# Exploring a minibinder's interface with a bacterial OmpH protein

The surface this binder covers is mostly helical, a stretch of aromatic and aliphatic side chains bordered by charged ones, many of them acidic. It belongs to a bacterial outer membrane protein of the OmpH family. Our 64-residue minibinder meets it mainly through its first and third helices.

Target sequence: MLNRKMLYLALLTFFTLAGVASAWAEDSKPLGVLDSRRIMEEYEAAKDALTQYQKFIRELELEVRGKEEELSSLMEEYESQKLLLGGEALKAKGQALEQKKAEYLQFQETLEQRAEAEYRTRITPITDQVQTIVERLGKEKGFGLIIDIGTLNVLYLDPGQDITNDVLSALARGDD

Starting binder: MSLIEKIMLRRLRRKVKKTPKGKNPDKEALRERALSMLDEMEKRGDFSLEELFALFQMLDVIER

Backbone model:
């Protein structure tokens, strides 16, 4: 099951890219590659952006854990008192607990908004910059297609098809 | 997988799904690839920084 799904994903991606390349490769346009892992590791602004994003996420995780511990303590208190209380007293405790759960859910929604804002502030400028350079180099070098190999096990790569160093050089120059 | 990581993947999935279907077949293939990566991350319960950055780059292409 899982192996078949991964095979389909690899074949689908390969067939899609091969199909597009075949349509344009009638004119002998070559395939280019980019190693996004090297961009992440060697472009200082990308490394800094990802580090700050991870730090922000870790800080949010600590805030969430504090809220969860607070809610868990209230739930344990409710369960322990449930055996002693009845009637309206138990109902009132249950309503207070449900209020706290609702507050927690609303807090979770603020986390989504805060994480989106941080992504747009930290990550989007980097990916926009890289993509703009990749598109320019693809046109300048006559590539029909450029694929990202950063998450692939590449067994052989002709250095003439790898634009990673050219992208890193453009980034270092502050290419607009 | 932590709560923040789950929220992050859910938001990324939502962003991938917002892309209009059928306007650009090349982006459609990337959209399907991105969704498959998200599925695998959720099944494993973890992901690497390399996978995350690659997904960010795919989203940039999809949203352009």
């Amino acid at each position: 099951m899982l192996n078949r799904k991964m095979l389909y994903l690899a074949l689908l991606t390969f067939f899609t890219l091969a199909g597009v390349a075949s349509a344009w490769a009638e004119d002998s346009k070559p395939l280019g590659v980019l190693d996004s892992r090297r961009i992440m590791e060697e472009y200082e602004a990308a490394k800094d952006a990802l580090t700050q994003y991870q730090k922000f996420i870790r800080e949010l995780e600590l805030e969430v854990r504090g809220k969860e511990e607070e809610l868990s303590s209230l739930m344990e208190e409710y369960e322990s008192q449930k055996l002693l209380l009845g009637g309206e007293a138990l109902k009132a405790k249950g309503q207070a607990l449900e209020q706290k759960k609702a507050e927690y859910l609303q807090f979770q929604e603020t986390l989504e908004q805060r994480a989106e804002a941080e992504y747009r502030t930290r990550i989007t400028p980097i990916t926009d910059q890289v993509q703009t350079i990749v598109e320019r180099l693809g046109k300048e070098k006559g590539f029909g297609l450029i694929i990202d190999i950063g998450t692939l096990n590449v067994l052989y790569l002709d250095p003439g098809q790898d634009i990673t160093n050219d992208v890193l050089s453009a980034l270092a120059r502050g290419d607009d | 997988m932590s709560l923040i990581e789950k929220i992050m993947l859910r938001r990324l999935r939502r962003k991938v799904k917002k892309t209009p279907k059928g306007k650009n077949p090349d982006k459609e293939a990337l959209r399907e690839r991105a969704l498959s990566m998200l599925d695998e991350m959720e099944k494993r319960g973890d992901f690497s920084l390399e996978e995350l950055f690659a997904l960010f780059q795919m989203l940039d292409v999809i949203e352009r």

All structures and binding effects here are model predictions, and experiments could tell a different story. Each step mutates the best design so far, called the template, and is compared with it.

## Step 1: Arg64His

Consider Arg64His, at the binder's C-terminus: predicted affinity falls sharply. Arginine forms a salt bridge with the target's Glu135, hydrogen-bonds to Thr132 and the Asp128 backbone, and rests against Gln131. Histidine is shorter and mostly neutral, so it probably cannot do the same work. The variant has no reliable pose.

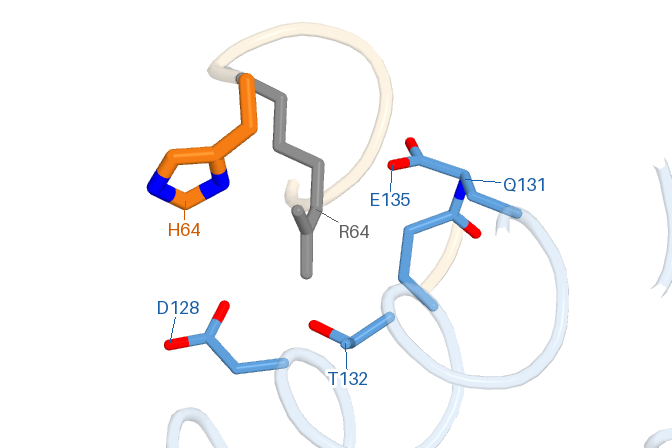
Arg64His laid onto the earlier design's pose near target Asp128, Gln131, Thr132 and Glu135, with the old side chain gray, the new one orange and target residues blue. Here and below, any dashes link polar atoms that lie close in one sampled model; the text follows the consensus of the predictions, so the two can differ.

## Step 2: Asp60Tyr

Asp60Tyr, in the third helix, underperforms the template in the prediction. Although aspartate sits near a like charge, the target's Asp128, it hydrogen-bonds to that residue's backbone and to Thr127. A bulky ring may forfeit those bonds, though the variant's placement is too uncertain to tell.

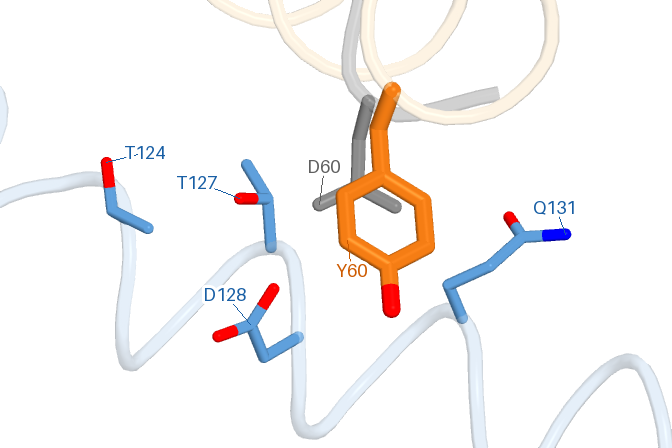
Asp60Tyr with target Thr124, Thr127, Asp128 and Gln131.

## Step 3: Phe56Val

Modelled binding by the Phe56Val variant trails the template by a wide margin. This third-helix phenylalanine lies against the target's Tyr53, Tyr119 and Ile123. Valine is probably too small to span that hydrophobic patch, and no convincing pose emerges.

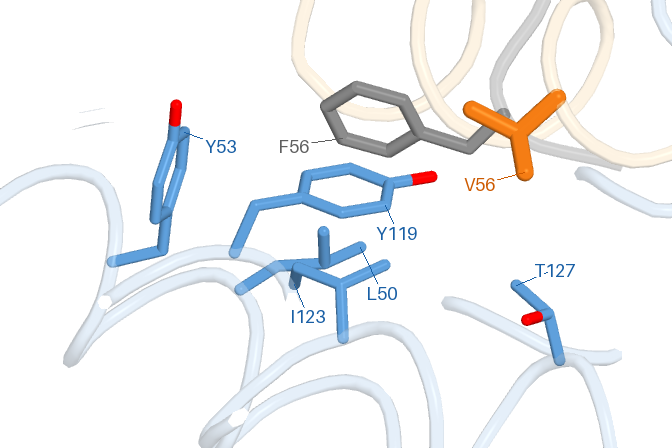
Phe56Val with target Leu50, Tyr53, Tyr119, Ile123 and Thr127.

## Step 4: Gln57Leu

Gln57Leu likely makes a far better binder than the template. The third-helix glutamine touches the target's Thr127 and Val130 and hydrogen-bonds to the Thr127 backbone. Leucine keeps the packing without the bond, which suggests that a nonpolar side chain is worth more here than that hydrogen bond. This variant becomes the template.

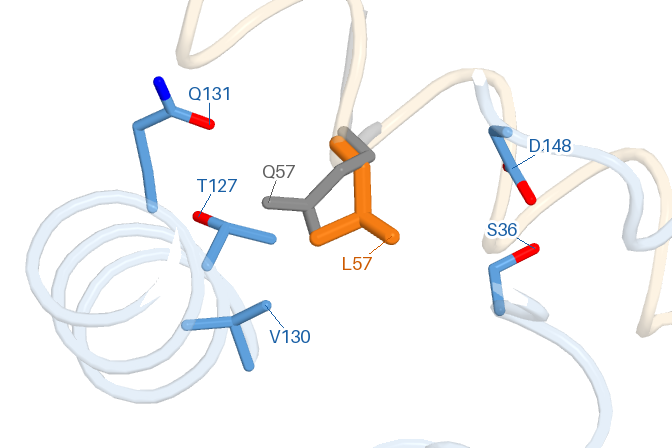
Gln57Leu with target Ser36, Thr127, Val130, Gln131 and Asp148.

## Step 5: Lys15Tyr

Checked computationally, Lys15Tyr looks like a downgrade. The first-helix lysine pairs with the target's Glu116 and leans on Tyr119, whereas tyrosine only grazes Arg120. Binder Leu52 picks up a contact with target Tyr53, but that apparently does not repay the lost salt bridge and packing.

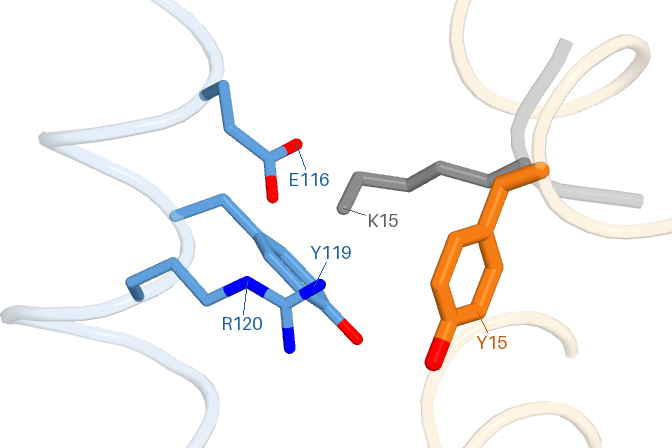
Lys15Tyr with target Glu116, Tyr119 and Arg120.

## Step 6: Leu49Arg

The Leu49Arg variant is predicted to bind about as tightly as the template. Early in the third helix, leucine contacts the target's Met40, Leu50 and Gln54. Arginine preserves that packing, presumably through its long hydrocarbon stem, and adds hydrogen bonds to Thr51 and Gln54. With nearby contacts both gained and lost, there is no net benefit, and Leu49 stays.

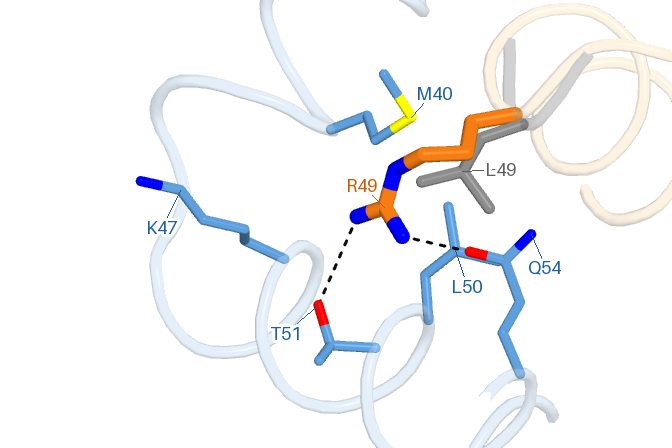
Leu49Arg with target Met40, Lys47, Leu50, Thr51 and Gln54.

## Step 7: Ile4Val and Leu57Tyr

Take Ile4Val together with Leu57Tyr: predicted affinity rises. In the first helix, valine retains isoleucine's contacts with the target's Ile57, Leu60 and Glu61 but no longer reaches Val64 or Leu111. Binder Tyr57 keeps target Thr127 and Val130, extends to Leu34 and Gln131, and hydrogen-bonds to Gln131.

The ring's greater reach is an appealing explanation, but neither mutation is tested alone. Both enter the template.

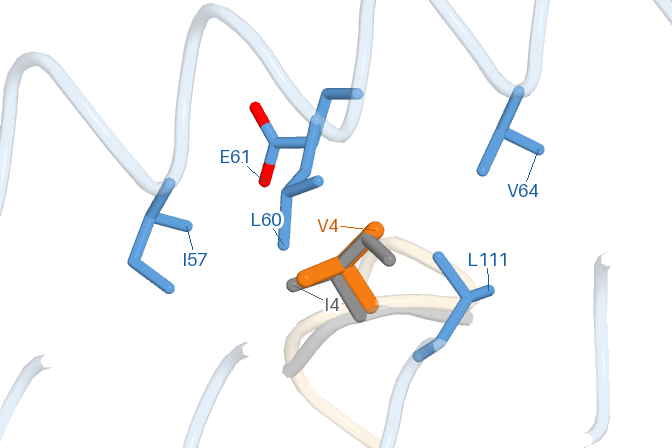
Ile4Val with target Ile57, Leu60, Glu61, Val64 and Leu111.

## Step 8: Asn24Asp and Glu50Pro

The pair Asn24Asp and Glu50Pro falls far below the template in the prediction. Binder Asn24 lies in a loop with no lasting target contact, while Glu50 sits against the target's Arg37 and Met40, near Glu41. Proline could disturb the third helix as well as that packing, but the variant lacks a dependable pose and the two effects cannot be separated.

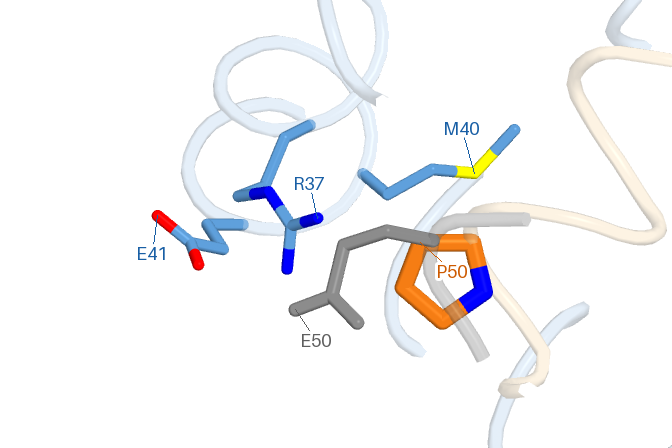
Glu50Pro with target Arg37, Met40 and Glu41.

## Step 9: Leu49Ser and Phe53His

With Leu49Ser and Phe53His, computed binding lags far behind the template. Binder Phe53 nestles among the target's Ser36, Met40, Leu50, Ile123 and Thr127, sharing Met40 and Leu50 with binder Leu49. Both replacements are smaller and more polar, so together they plausibly strip this patch of its hydrophobic cover. The model cannot place the variant with confidence.

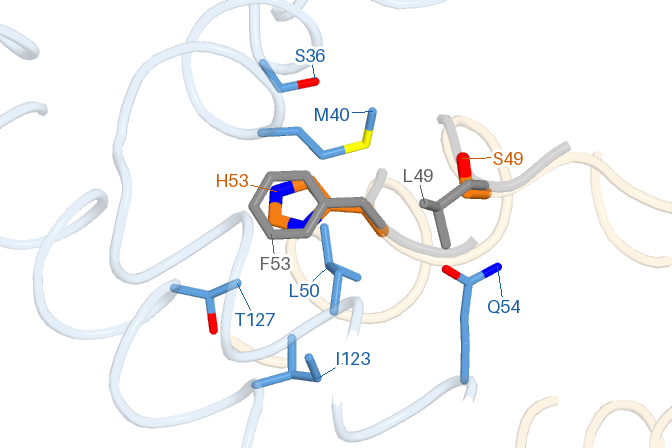
Phe53His and Leu49Ser laid onto the earlier design's pose, with target Ser36, Met40, Leu50, Gln54, Ile123 and Thr127.

## Step 10: Ile7Trp and Phe56Ile

Ile7Trp with Phe56Ile likely gives a much poorer binder. In the first helix, Ile7 touches the target's Leu111 and Glu112, while tryptophan meets target Ile57 instead. Binder Ile56 holds on to target Tyr119 but loses Tyr53 and Ile123, and the salt bridge from binder Arg10 to target Glu112 disappears. Either mutation could contribute, though the result agrees with Phe56Val in suggesting that position 56 needs its ring.

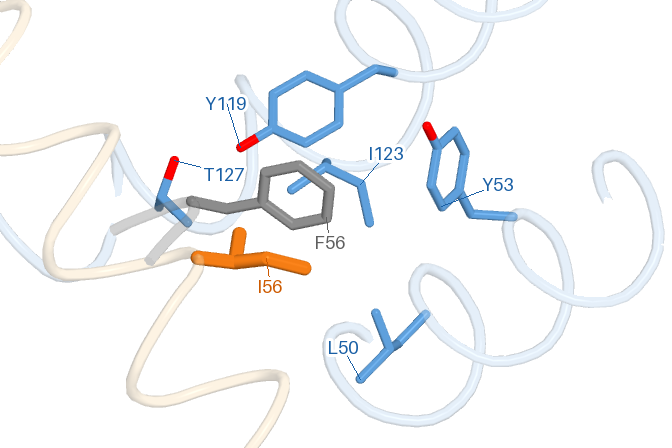
Phe56Ile with target Leu50, Tyr53, Tyr119, Ile123 and Thr127.

## Step 11: Met8Ile and Leu49Met

In the model, Met8Ile plus Leu49Met looks like a wash. First-helix Ile8 keeps methionine's contact with the target's Tyr53 and adds Ile57. Binder Met49 stays on target Leu50 and Gln54 but lets go of Met40. These conservative swaps seem to trade one hydrophobic contact for another, and the template is unchanged.

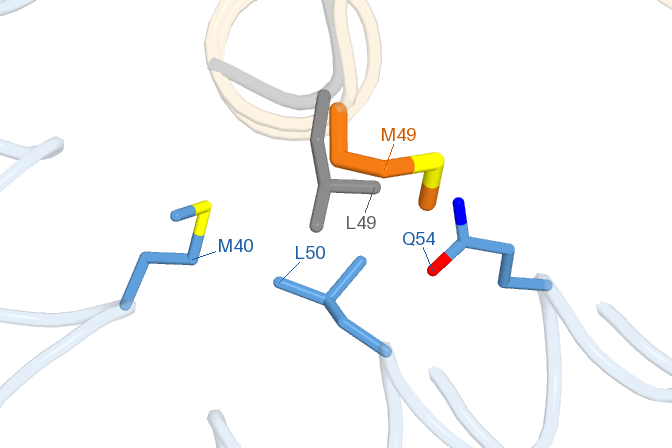
Leu49Met with target Met40, Leu50 and Gln54.

## Step 12: Asp26Asn and Leu59Ile

The variant carrying Asp26Asn and Leu59Ile is expected to bind about as well as the template. Position 26, in the second helix, has no stable target contact in either form. In the third helix, Ile59 merely brushes the target's Tyr119, which leucine lay against, while binder Lys15 gains contact with that ring. A snug fit at 59 therefore seems dispensable, but neither mutation is kept.

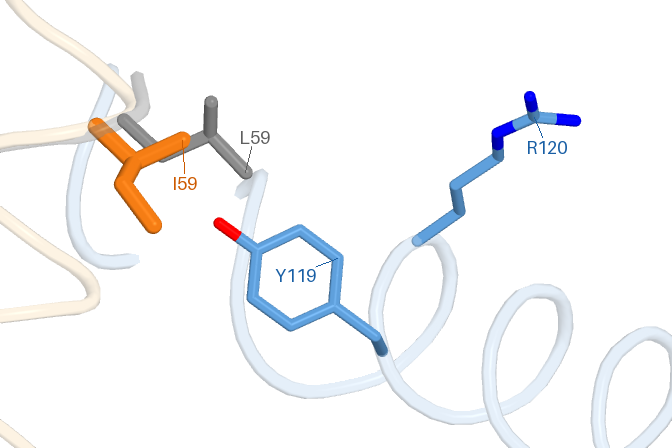
Leu59Ile with target Tyr119 and Arg120.

## Step 13: Ala54Ser and Arg64His

Now consider Ala54Ser with Arg64His: predicted affinity drops. Third-helix Ala54 scarcely meets the target, and serine adds a hydrogen bond to its Asp148. In this template, binder Arg64 forms salt bridges with target Asp128 and Glu135 and contacts Gln131, whereas histidine only skims Asp128. Since Arg64His also hurts on its own in step 1, it is the likelier cause.

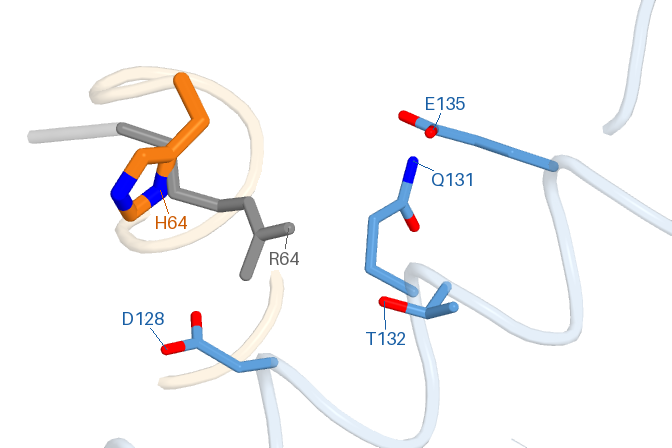
Arg64His with target Asp128, Gln131, Thr132 and Glu135.

## Step 14: Arg10Leu and Arg11Lys

Arg10Leu and Arg11Lys together heavily underperform the template in the prediction. In the first helix, Arg10 pairs with the target's Glu112, and Arg11 lies across Glu112 and Glu116, forming a salt bridge with the latter. Leucine removes a charge, and lysine keeps one but lacks arginine's broad hydrogen-bonding tip. A weaker hold on this acidic patch is plausible, although there is no trustworthy pose to inspect.

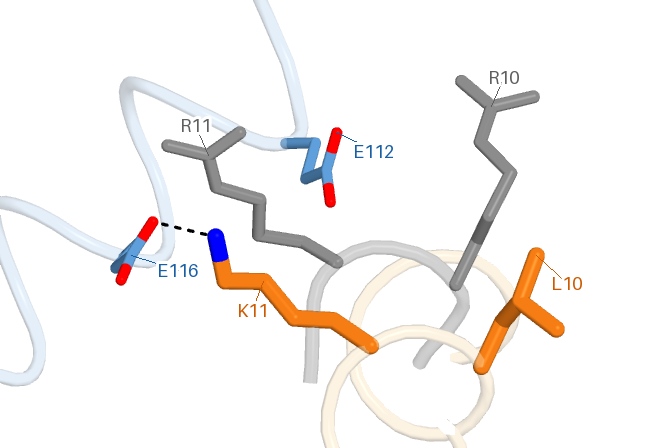
Arg11Lys and Arg10Leu with target Glu112 and Glu116.

## Step 15: Arg10Ile and Val61Ile

Predicted binding with Arg10Ile and Val61Ile falls well short of the template. Ile10 gives up the salt bridge to the target's Glu112 and finds no steady partner. Late in the third helix, Ile61 touches target Gln131 just as valine does. Elsewhere, binder Tyr57 loses target Leu34 and binder Leu59 loses target Tyr119. Both variants lacking Arg10 fare badly, which points to its charge, though each carries a second mutation.

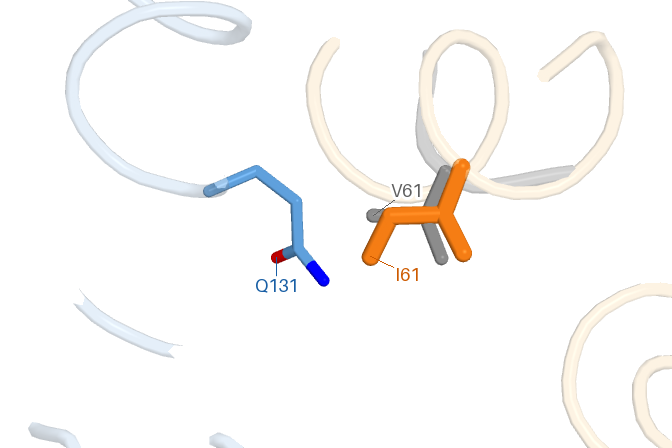
Val61Ile with target Gln131.

## Step 16: Glu50Lys and Glu63Gln

Glu50Lys with Glu63Gln likely yields a far weaker binder. Lysine at 50 would relieve the like-charge pairing with the target's Glu41 but bring a positive charge near Arg37. At the end of the third helix, glutamine cannot keep Glu63's salt bridge to target Arg120. Either could matter, and the variant's pose is unresolved.

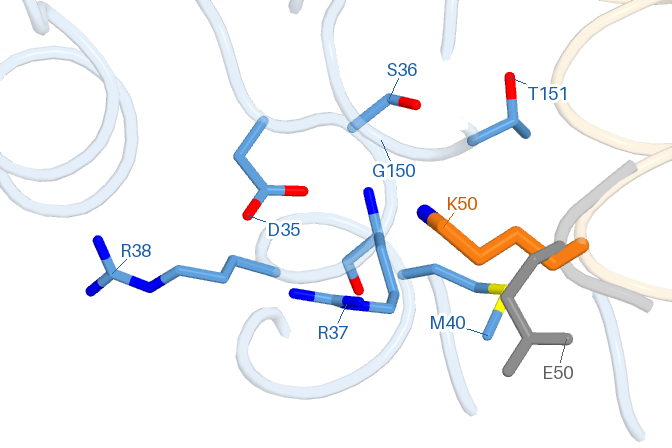
Glu50Lys laid onto the earlier design's pose, with target Asp35, Ser36, Arg37, Arg38, Met40, Gly150 and Thr151.

## Step 17: Glu5Trp and Val61Tyr

Assessed computationally, Glu5Trp plus Val61Tyr looks like a step down. First-helix Glu5 sits near the like-charged target Glu61, and tryptophan replaces that with packing against target Tyr53 and Ile57. Binder Tyr61 retains valine's contact with target Gln131. These local changes do not explain the decline. The first helix may shift, since binder Met8 leaves target Tyr53 for Ala115 and binder Ile7 loses target Leu111.

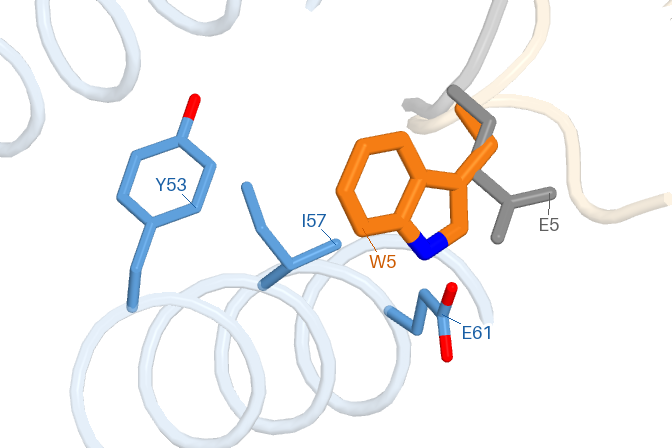
Glu5Trp with target Tyr53, Ile57 and Glu61.

## Step 18: Asp60Lys

The Asp60Lys variant is predicted to bind less tightly than the template. Lysine turns the like-charge pairing with the target's Asp128 into a salt bridge and still touches Thr127. However, it loses aspartate's hydrogen bonds to Thr127 and the Asp128 backbone. Together with Asp60Tyr, this suggests that a short hydrogen-bond acceptor matters more here than matching the neighboring charge.

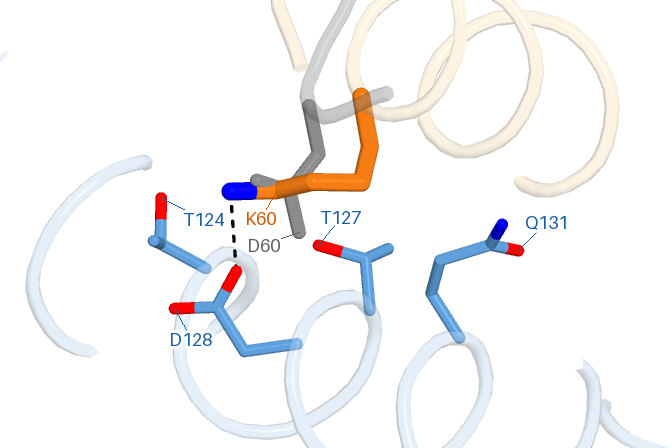
Asp60Lys with target Thr124, Thr127, Asp128 and Gln131.

## The resulting design

The best design overall comes from step 7 and differs from the start by Ile4Val and Gln57Tyr, the latter reached by way of leucine. It is predicted to bind far better than the starting binder, with a confidently modelled interface.

Final binder: MSLVEKIMLRRLRRKVKKTPKGKNPDKEALRERALSMLDEMEKRGDFSLEELFALFYMLDVIER

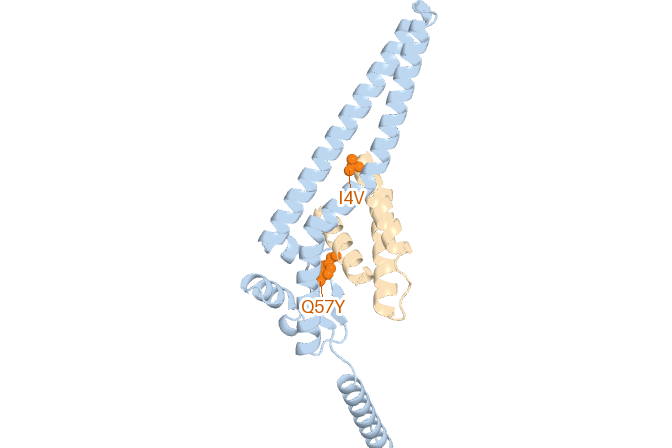
The whole final complex, with the target pale blue, the binder pale orange and side chains that differ from the start as orange spheres.

## What this target wants from a binder

The predictions favor a hydrophobic face on the binder's third helix. Phe56 covers the target's Tyr53, Tyr119 and Ile123, and Phe53 covers Met40 and Leu50, though the latter is only tested in a pair. Binder position 57 prefers leucine to glutamine, and tyrosine does better still when accompanied by Val4. Position 49 tolerates several side chains long enough to keep packing.

Around that face, the predictions favor positive charges opposite the target's acids: binder Arg10 and Arg11 toward Glu112 and Glu116, Lys15 toward Glu116, and Arg64 toward Asp128 and Glu135. They also favor keeping binder Asp60 with its hydrogen bonds and, on evidence from paired mutations only, Glu50 and Glu63 near target Arg37 and Arg120.

They argue against shrinking the central phenylalanines, neutralizing those basic residues, or adding bulky rings at binder positions 15 and 60. They also caution against removing a like-charge pairing without checking what else the residue does, since every variant that does so here has weaker predicted binding.